# Designing a Minibinder Against Serine Acetyltransferase

Our target is serine acetyltransferase from *Chlorobium limicola*, possibly a single domain of it.

Target sequence: MNHFADIRHDLETYDGQWGCQGFWVMIVYRFGRWRYTIKSPILRKPFSLIYKLLYKTVQILTGIELPCEVPVGKNFRIDHFGDIIISGYARFGDNCIIRNGVTVGLKNIEEKAAPSIGNNVNIGTGAKLLGNITIGDNVDIGANAVVITSIPDNSLAVGIPAKIIPKKTPATT

Starting minibinder, our first template: SKERQKIMLFIVQLEFKLMKFMLEFLKDFVKKAKNSGDPSDDEKKELDKILASLDDLEEIFEDMMDEVEKKLQ

Everything here is computed: the structures are models, the binding outcomes are estimates made from predicted interfaces, and nothing has been measured.

## 1. M8R + I60H

The first mutant makes one substitution in each binder helix. In helix 1, Met8 packs against the target's Gly19 and Trp24. In helix 2, Ile60 packs against the target's Phe4 and Arg8.

The effect of M8R + I60H on predicted binding, judged against the template, is a large reduction. The template stays as it is. Arg8 of the binder keeps only a glancing contact with Gly19, and His60 lies loosely near the target's Phe4, Ala5 and Arg8. Probably two greasy contacts are traded for polar side chains that fit less well, though we can't say which substitution costs more.

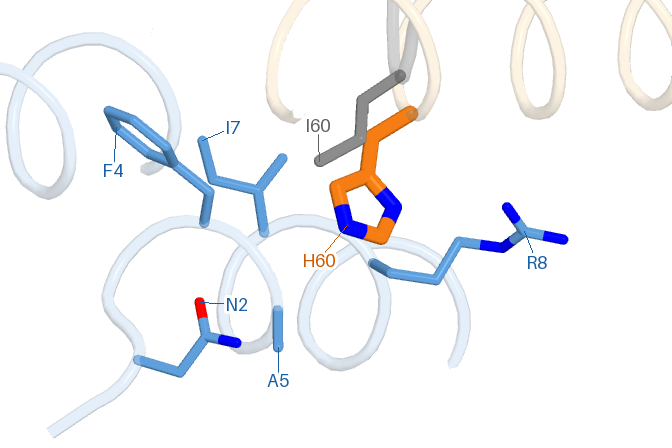
Close-up of I60H near the target's Phe4, Ala5 and Arg8, with the old side chain in gray, the new one in orange and target residues in blue. Dashes in these pictures mark polar contacts in a single prediction; the text goes by what most predictions agree on, which may be fewer bonds.

## 2. L54K + E59Q + E67Q

All three substitutions are in helix 2. Leu54 packs between the target's Trp34 and Phe47. Glu59 grazes the target's Arg8, and Glu67 grazes its Trp18.

The L54K + E59Q + E67Q variant is predicted to lose a great deal of affinity, so the template is unchanged. The model finds no reliable placement for any of the three new side chains. Lys54 is the likeliest problem, since it puts a positive charge where a greasy side chain met two aromatics, but this mutant doesn't isolate it.

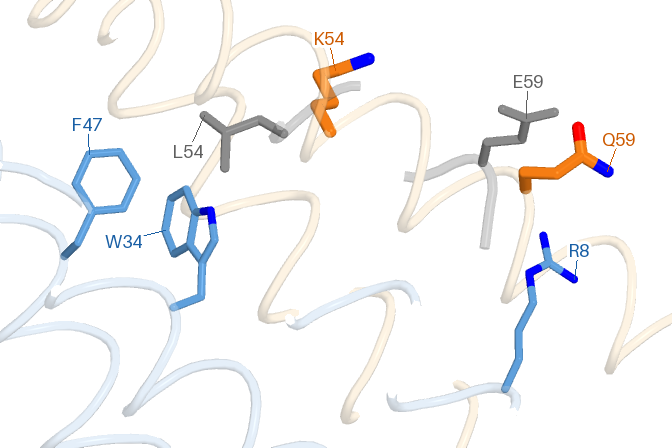
Close-up of L54K and E59Q, with the target's Arg8, Trp34 and Phe47.

## 3. V12T + L14G + S53D

Val12, in helix 1, packs on the target's Trp18 and Trp24. Leu14, in the same helix, has no steady contact with the target. Ser53, in helix 2, rests against the target's Trp34.

The V12T + L14G + S53D mutant should, by prediction, bind the target just as the template does, and it isn't carried forward. Thr12 keeps Trp18 but not Trp24, while Asp53 hydrogen-bonds to Trp34 and also touches Phe4. Several helix 1 contacts with Trp24 disappear, although Glu15 gains a hydrogen bond to it. Perhaps the new polar contacts make up for the thinner packing.

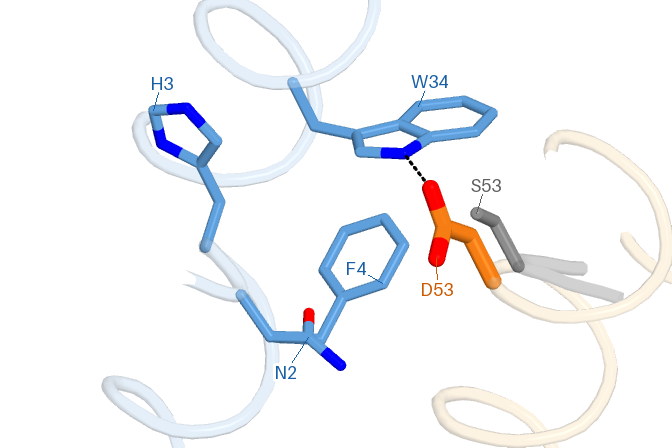
Close-up of S53D, with the target's Phe4 and Trp34 among the residues drawn.

## 4. S53D

Now the helix 2 substitution stands alone on the same template, where Ser53 packs on the target's Trp34.

With S53D in place, predicted binding to the target is about the same as for the template, which stays. Asp53 again packs on Trp34 and hydrogen-bonds to it. Met8, Ile11 and Val12 of the binder again lose Trp24, so in the previous mutant that loss can't be pinned on Thr12. Aspartate is small and polar, which plausibly lets it take serine's place without disturbance.

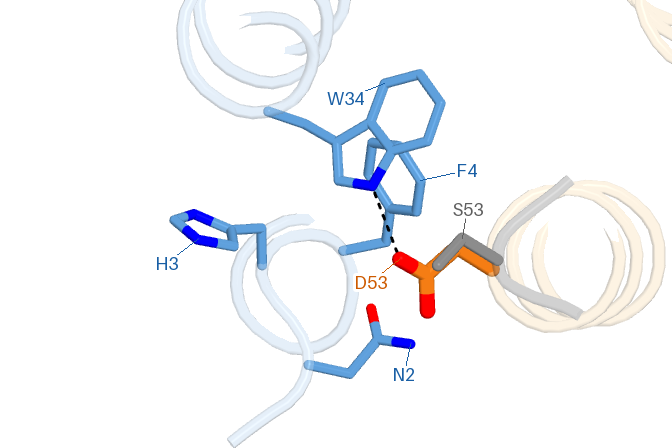
Close-up of S53D alone, with the target's Asn2, His3, Phe4 and Trp34.

## 5. L26K

Leu26 sits in helix 1 and reaches four greasy residues of the target: Phe31, Pro46, Phe47 and Ile50. This substitution swaps it for lysine and changes nothing else.

The L26K variant's affinity for the target is estimated to be far lower than the template's, and the template stays. Lys26 has no dependable position in the model. The likely reason is simple: a charged side chain is a poor replacement for leucine in such a greasy pocket. Because the substitution is alone, the predicted loss belongs to it.

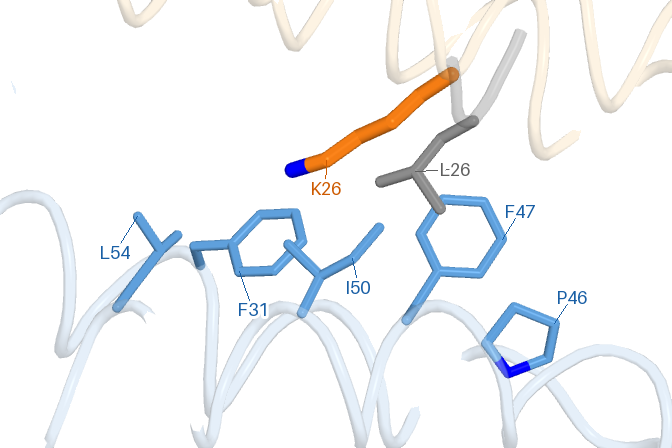
Close-up of L26K, with the target's Phe31, Pro46, Phe47 and Ile50.

## 6. M8F + S53R

We return to Met8, in helix 1 against the target's Gly19 and Trp24, and to Ser53, in helix 2 against its Trp34.

It seems from the predictions that the M8F + S53R variant binds the target about as strongly as the template, which we keep. Phe8 stays on Gly19 but turns from Trp24 to Gln21. Arg53 packs on Phe4 and Trp34. Both new side chains find contacts, which may be why the pair is tolerated. Arginine's long side chain can lie along an aromatic ring.

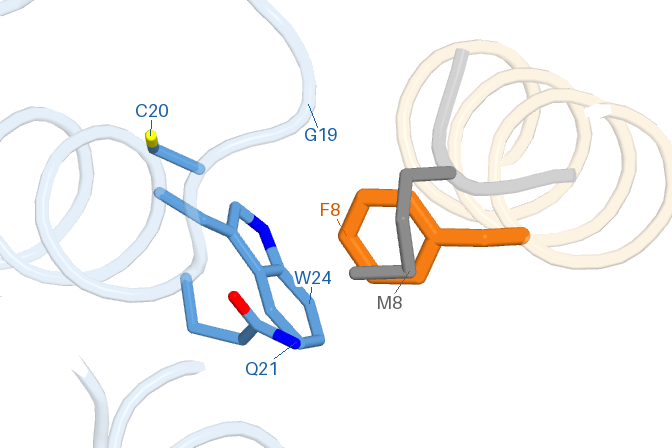
Close-up of M8F, with the target's Gly19, Gln21 and Trp24.

## 7. L47S + K71E

Both substitutions are in helix 2. Leu47 packs on the target's Leu43, and Lys71, near the end of the chain, packs on its Trp18.

The effect of L47S + K71E on predicted binding, judged against the template, is an improvement. This mutant becomes the new template. Yet Ser47 and Glu71 only brush the residues their predecessors packed on, and three helix 1 residues lose Trp24. Ile50 does gain Trp34, but the contacts as a whole don't explain the result, and the two substitutions can't be separated.

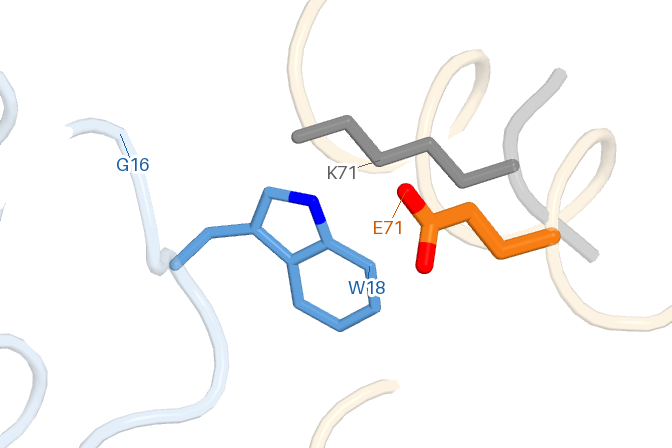
Close-up of K71E, with the target's Gly16 and Trp18.

## 8. M8H + I50E + E59Y

In the new template, Met8 in helix 1 has no steady contact with the target. In helix 2, Ile50 packs among the target's Trp34, Ile38 and Phe47, and Glu59 grazes its Arg8.

The M8H + I50E + E59Y variant is predicted to lose affinity for the target by a wide margin, and the template stays. None of the three new side chains settles reliably in the model. Glu50 is the natural suspect, as a negative charge placed among greasy neighbors, but the three changes came together.

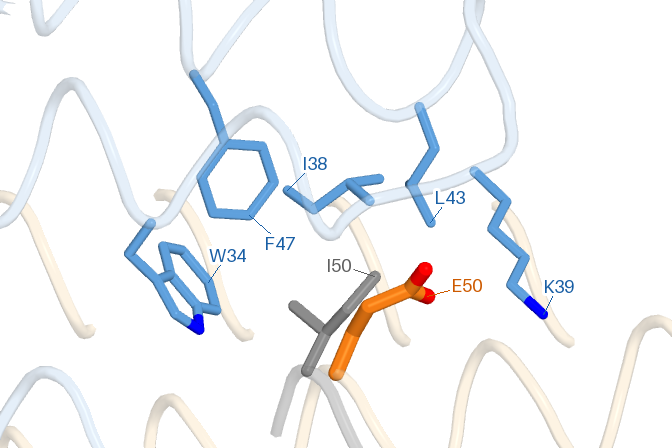
Close-up of I50E, with the target's Trp34, Ile38, Leu43 and Phe47.

## 9. L9W

Leu9, in helix 1, packs on the target's Trp18. The substitution puts a much larger aromatic in its place.

The L9W mutant should, according to the model, bind the target just as the template does, so it isn't carried forward. Trp9 makes no steady contact with the target. The predicted interface apparently doesn't depend much on the leucine's touch, and extra size alone brings nothing here.

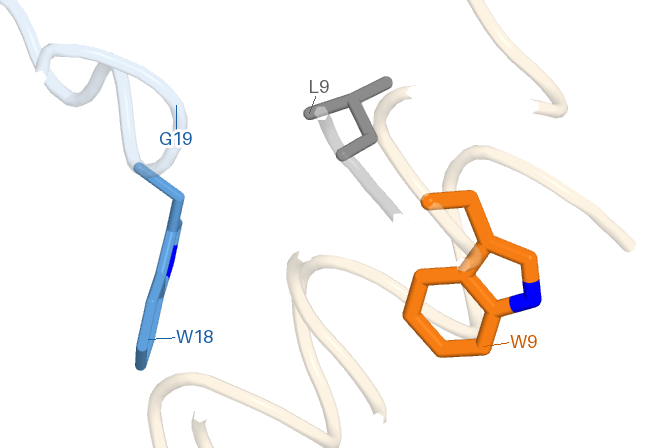
Close-up of L9W, with the target's Trp18 and Gly19.

## 10. S53D

This is a familiar substitution on a newer template. Here Ser53, in helix 2, packs on both Phe4 and Trp34 of the target.

With S53D in place, modelled binding to the target is about the same as for the template, which is unchanged. Asp53 keeps Trp34, adds a hydrogen bond to it and gives up Phe4. Plausibly, the polar gain and the lost packing roughly cancel.

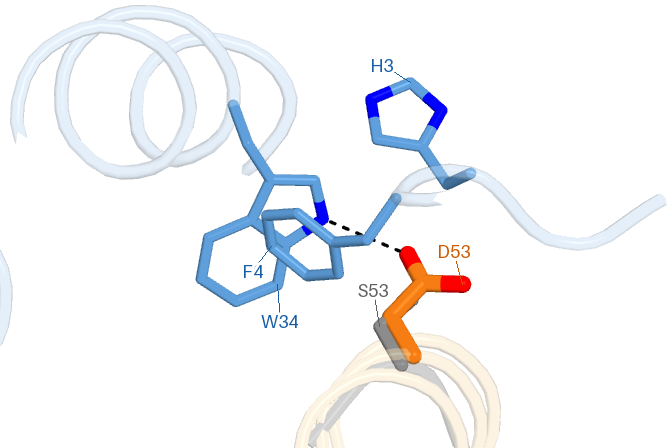
Close-up of S53D on the newer template, with the target's His3, Phe4 and Trp34.

## 11. M64F

Met64 lies in helix 2, and in this template it packs only on the target's Phe23. The substitution exchanges a flexible greasy side chain for an aromatic one.

The M64F variant's affinity for the target is estimated to be higher than the template's, and it becomes the new template. Phe64 packs on Ile7, Arg8, Leu11, Trp18 and Phe23. Nearby, Glu67 now packs on Trp18 and Glu71 hydrogen-bonds to it. The ring's broad greasy surface likely suits this largely greasy patch, and here a single substitution earns the predicted gain.

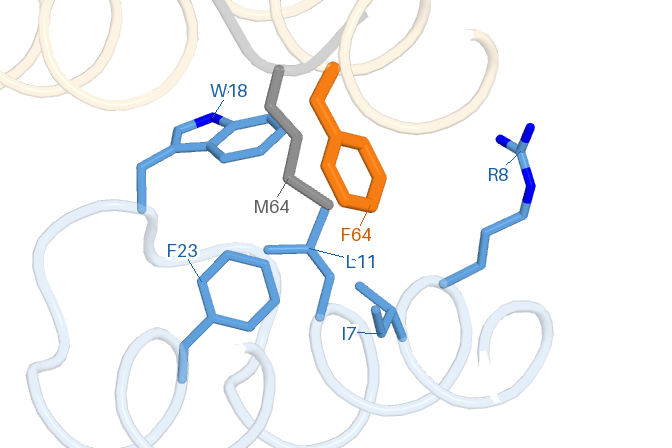
Close-up of M64F, with the target's Ile7, Arg8, Leu11, Trp18 and Phe23.

## 12. M8Y + E46D + S47L

Met8, in helix 1, now packs on the target's Trp18 and Gly19. In helix 2, Glu46 packs on the target's Lys39 and hydrogen-bonds to the backbone of Lys39 and Ser40. Ser47 grazes Leu43, and S47L restores the original leucine.

It seems from the predictions that the M8Y + E46D + S47L variant binds the target less strongly than the template, which stays. Tyr8 hydrogen-bonds to the backbone of Trp18 and Gly19, and Leu47 packs on Leu43 again. Asp46, however, only brushes Lys39. Its shorter side chain may fail to reach what glutamate held, though the trio leaves the blame open.

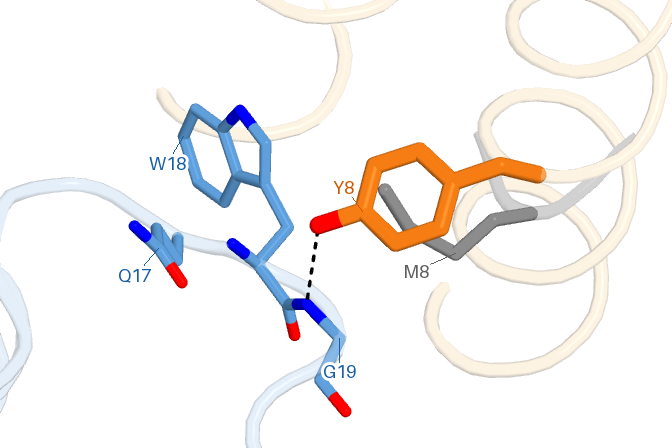
Close-up of M8Y, with the target's Gln17, Trp18 and Gly19.

## 13. L26M + P39V

Leu26, in helix 1, still packs on the target's Phe31, Pro46, Phe47 and Ile50. Pro39 is in the loop between the binder's helices and has no steady contact with the target.

The effect of L26M + P39V on predicted binding, judged against the template, is neutral, and the template stays. Met26 keeps all its partners except Pro46, and Val39 remains out of contact. Methionine is greasy like leucine, which probably explains why the pocket accepts it.

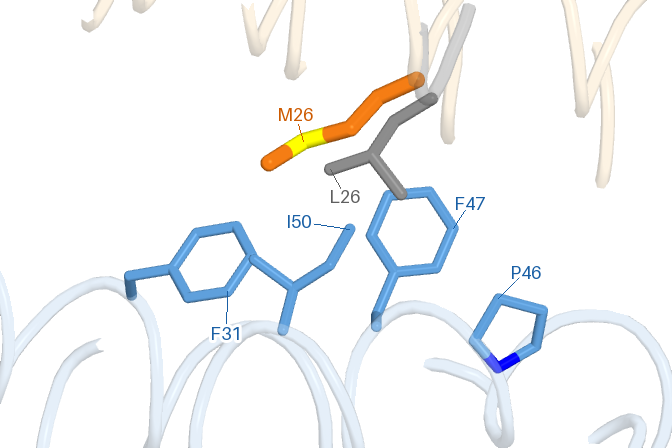
Close-up of L26M, with the target's Phe31, Pro46, Phe47 and Ile50.

## 14. P39I + S53D + E67R

Pro39, in the loop, touches nothing steadily on the target. In helix 2, Ser53 packs on the target's Trp34, and Glu67 packs on its Trp18.

The P39I + S53D + E67R variant is predicted to gain affinity for the target, and it becomes the new template. Ile39 still makes no steady contact. Asp53 hydrogen-bonds to Trp34, Arg67 packs on Trp18, and the binder's Glu43 now hydrogen-bonds to the target's Ser40. S53D alone was neutral on earlier templates, so the gain may come from the other changes or from the combination.

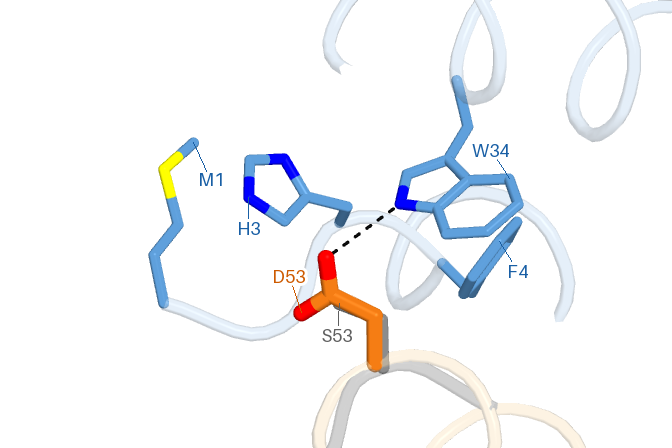
Close-up of S53D in the triple mutant, with the target's His3, Phe4 and Trp34 among the residues drawn.

## 15. F29W + A33M

Both substitutions lie toward the end of helix 1. Phe29 packs on the target's Pro46, and Ala33 just reaches its Leu43.

The F29W + A33M mutant should, by prediction, bind the target just as the template does, and we keep the template. Trp29 adds Leu43 to Pro46, while Met33 only skims Ile42 and Leu43. The larger side chains seem to fit, but their extra contact is apparently worth little.

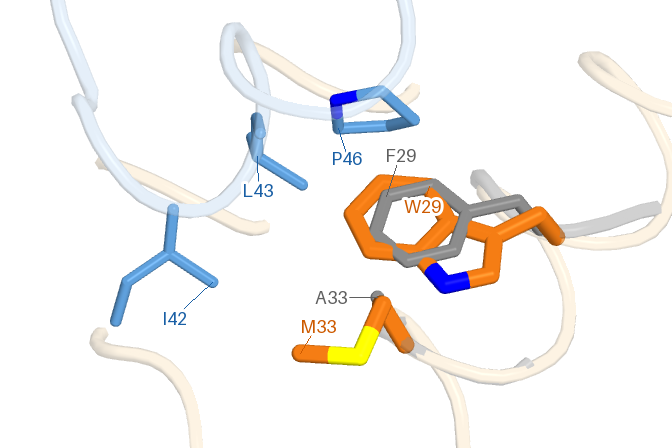
Close-up of F29W and A33M, with the target's Ile42, Leu43 and Pro46.

## 16. V12A + F29W

Val12, in helix 1, packs on the target's Trp18. Phe29, further along the helix, packs on its Pro46.

With V12A + F29W in place, predicted binding to the target is about the same as for the template, which stays. Ala12 only skims Trp18 and Trp24, as expected of a smaller side chain. Trp29 packs on Ile42, Leu43 and Pro46. One may offset the other, but the pair can't show it.

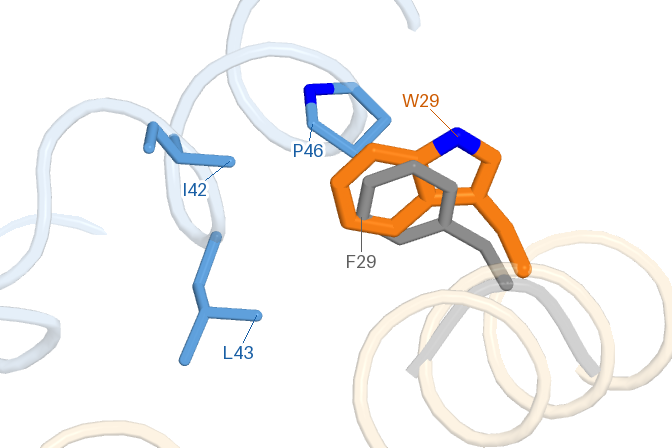
Close-up of F29W, with the target's Ile42, Leu43 and Pro46.

## 17. V12A + L26M + D56N

In helix 1, Val12 packs on the target's Trp18, and Leu26 on its Phe31, Pro46, Phe47 and Ile50. In helix 2, Asp56 packs on the target's Asn2.

The V12A + L26M + D56N variant's affinity for the target is estimated to be lower than the template's, so the template stands. Ala12 loosens its hold on Trp18, Met26 loses Pro46, and Asn56 only grazes Asn2. Several small losses of packing may add up here, but no one substitution can be blamed.

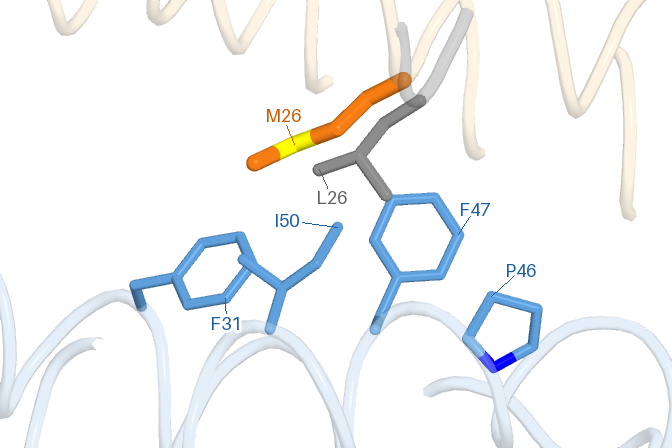
Close-up of L26M, with the target's Phe31, Pro46, Phe47 and Ile50.

## The best design

The best design overall is the P39I + S53D + E67R mutant, which also carries L47S, K71E and M64F. Its predicted binding is far stronger than the starting design's.

Final sequence: SKERQKIMLFIVQLEFKLMKFMLEFLKDFVKKAKNSGDISDDEKKESDKILADLDDLEEIFEDFMDRVEKELQ

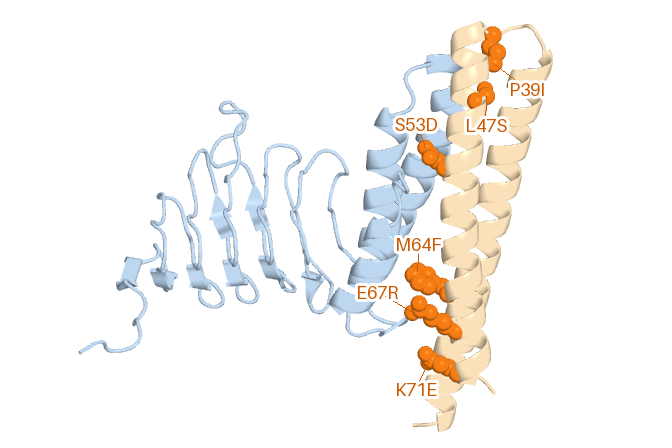
The whole final complex, with the target in pale blue, the binder in pale orange and the side chains that differ from the start as orange spheres.

## What this target wants from a binder

The predictions favor a greasy core. Position 26 needs an uncharged, greasy side chain: leucine serves well, methionine is neutral in one combination and part of a weaker one in another, and lysine alone is very costly. Positions 50 and 54 meet Trp34 and Phe47 of the target, and isoleucine and leucine look suitable there. Charge at either appears only in strongly weakened combinations, so avoiding it is sensible but not proven.

Position 64 gives the clearest positive lesson: phenylalanine beats methionine against the patch around the target's Trp18 and Phe23.

At the edges, polar side chains have a place. Position 53 accepts serine or aspartate equally when tested alone. Glutamate at 46 holds the backbone of the target's Lys39 and Ser40, and shortening it is a doubtful move. Serine at 47, glutamate at 71 and arginine at 67 all arrive in improved combinations, so their separate worth is unknown.

Finally, more contact isn't always more predicted affinity. Tryptophan at 9 is neutral, and at 29 it's neutral in both pairs tried. The predictions favor keeping the greasy core intact, filling the position 64 patch with an aromatic ring, and testing the edge substitutions one at a time.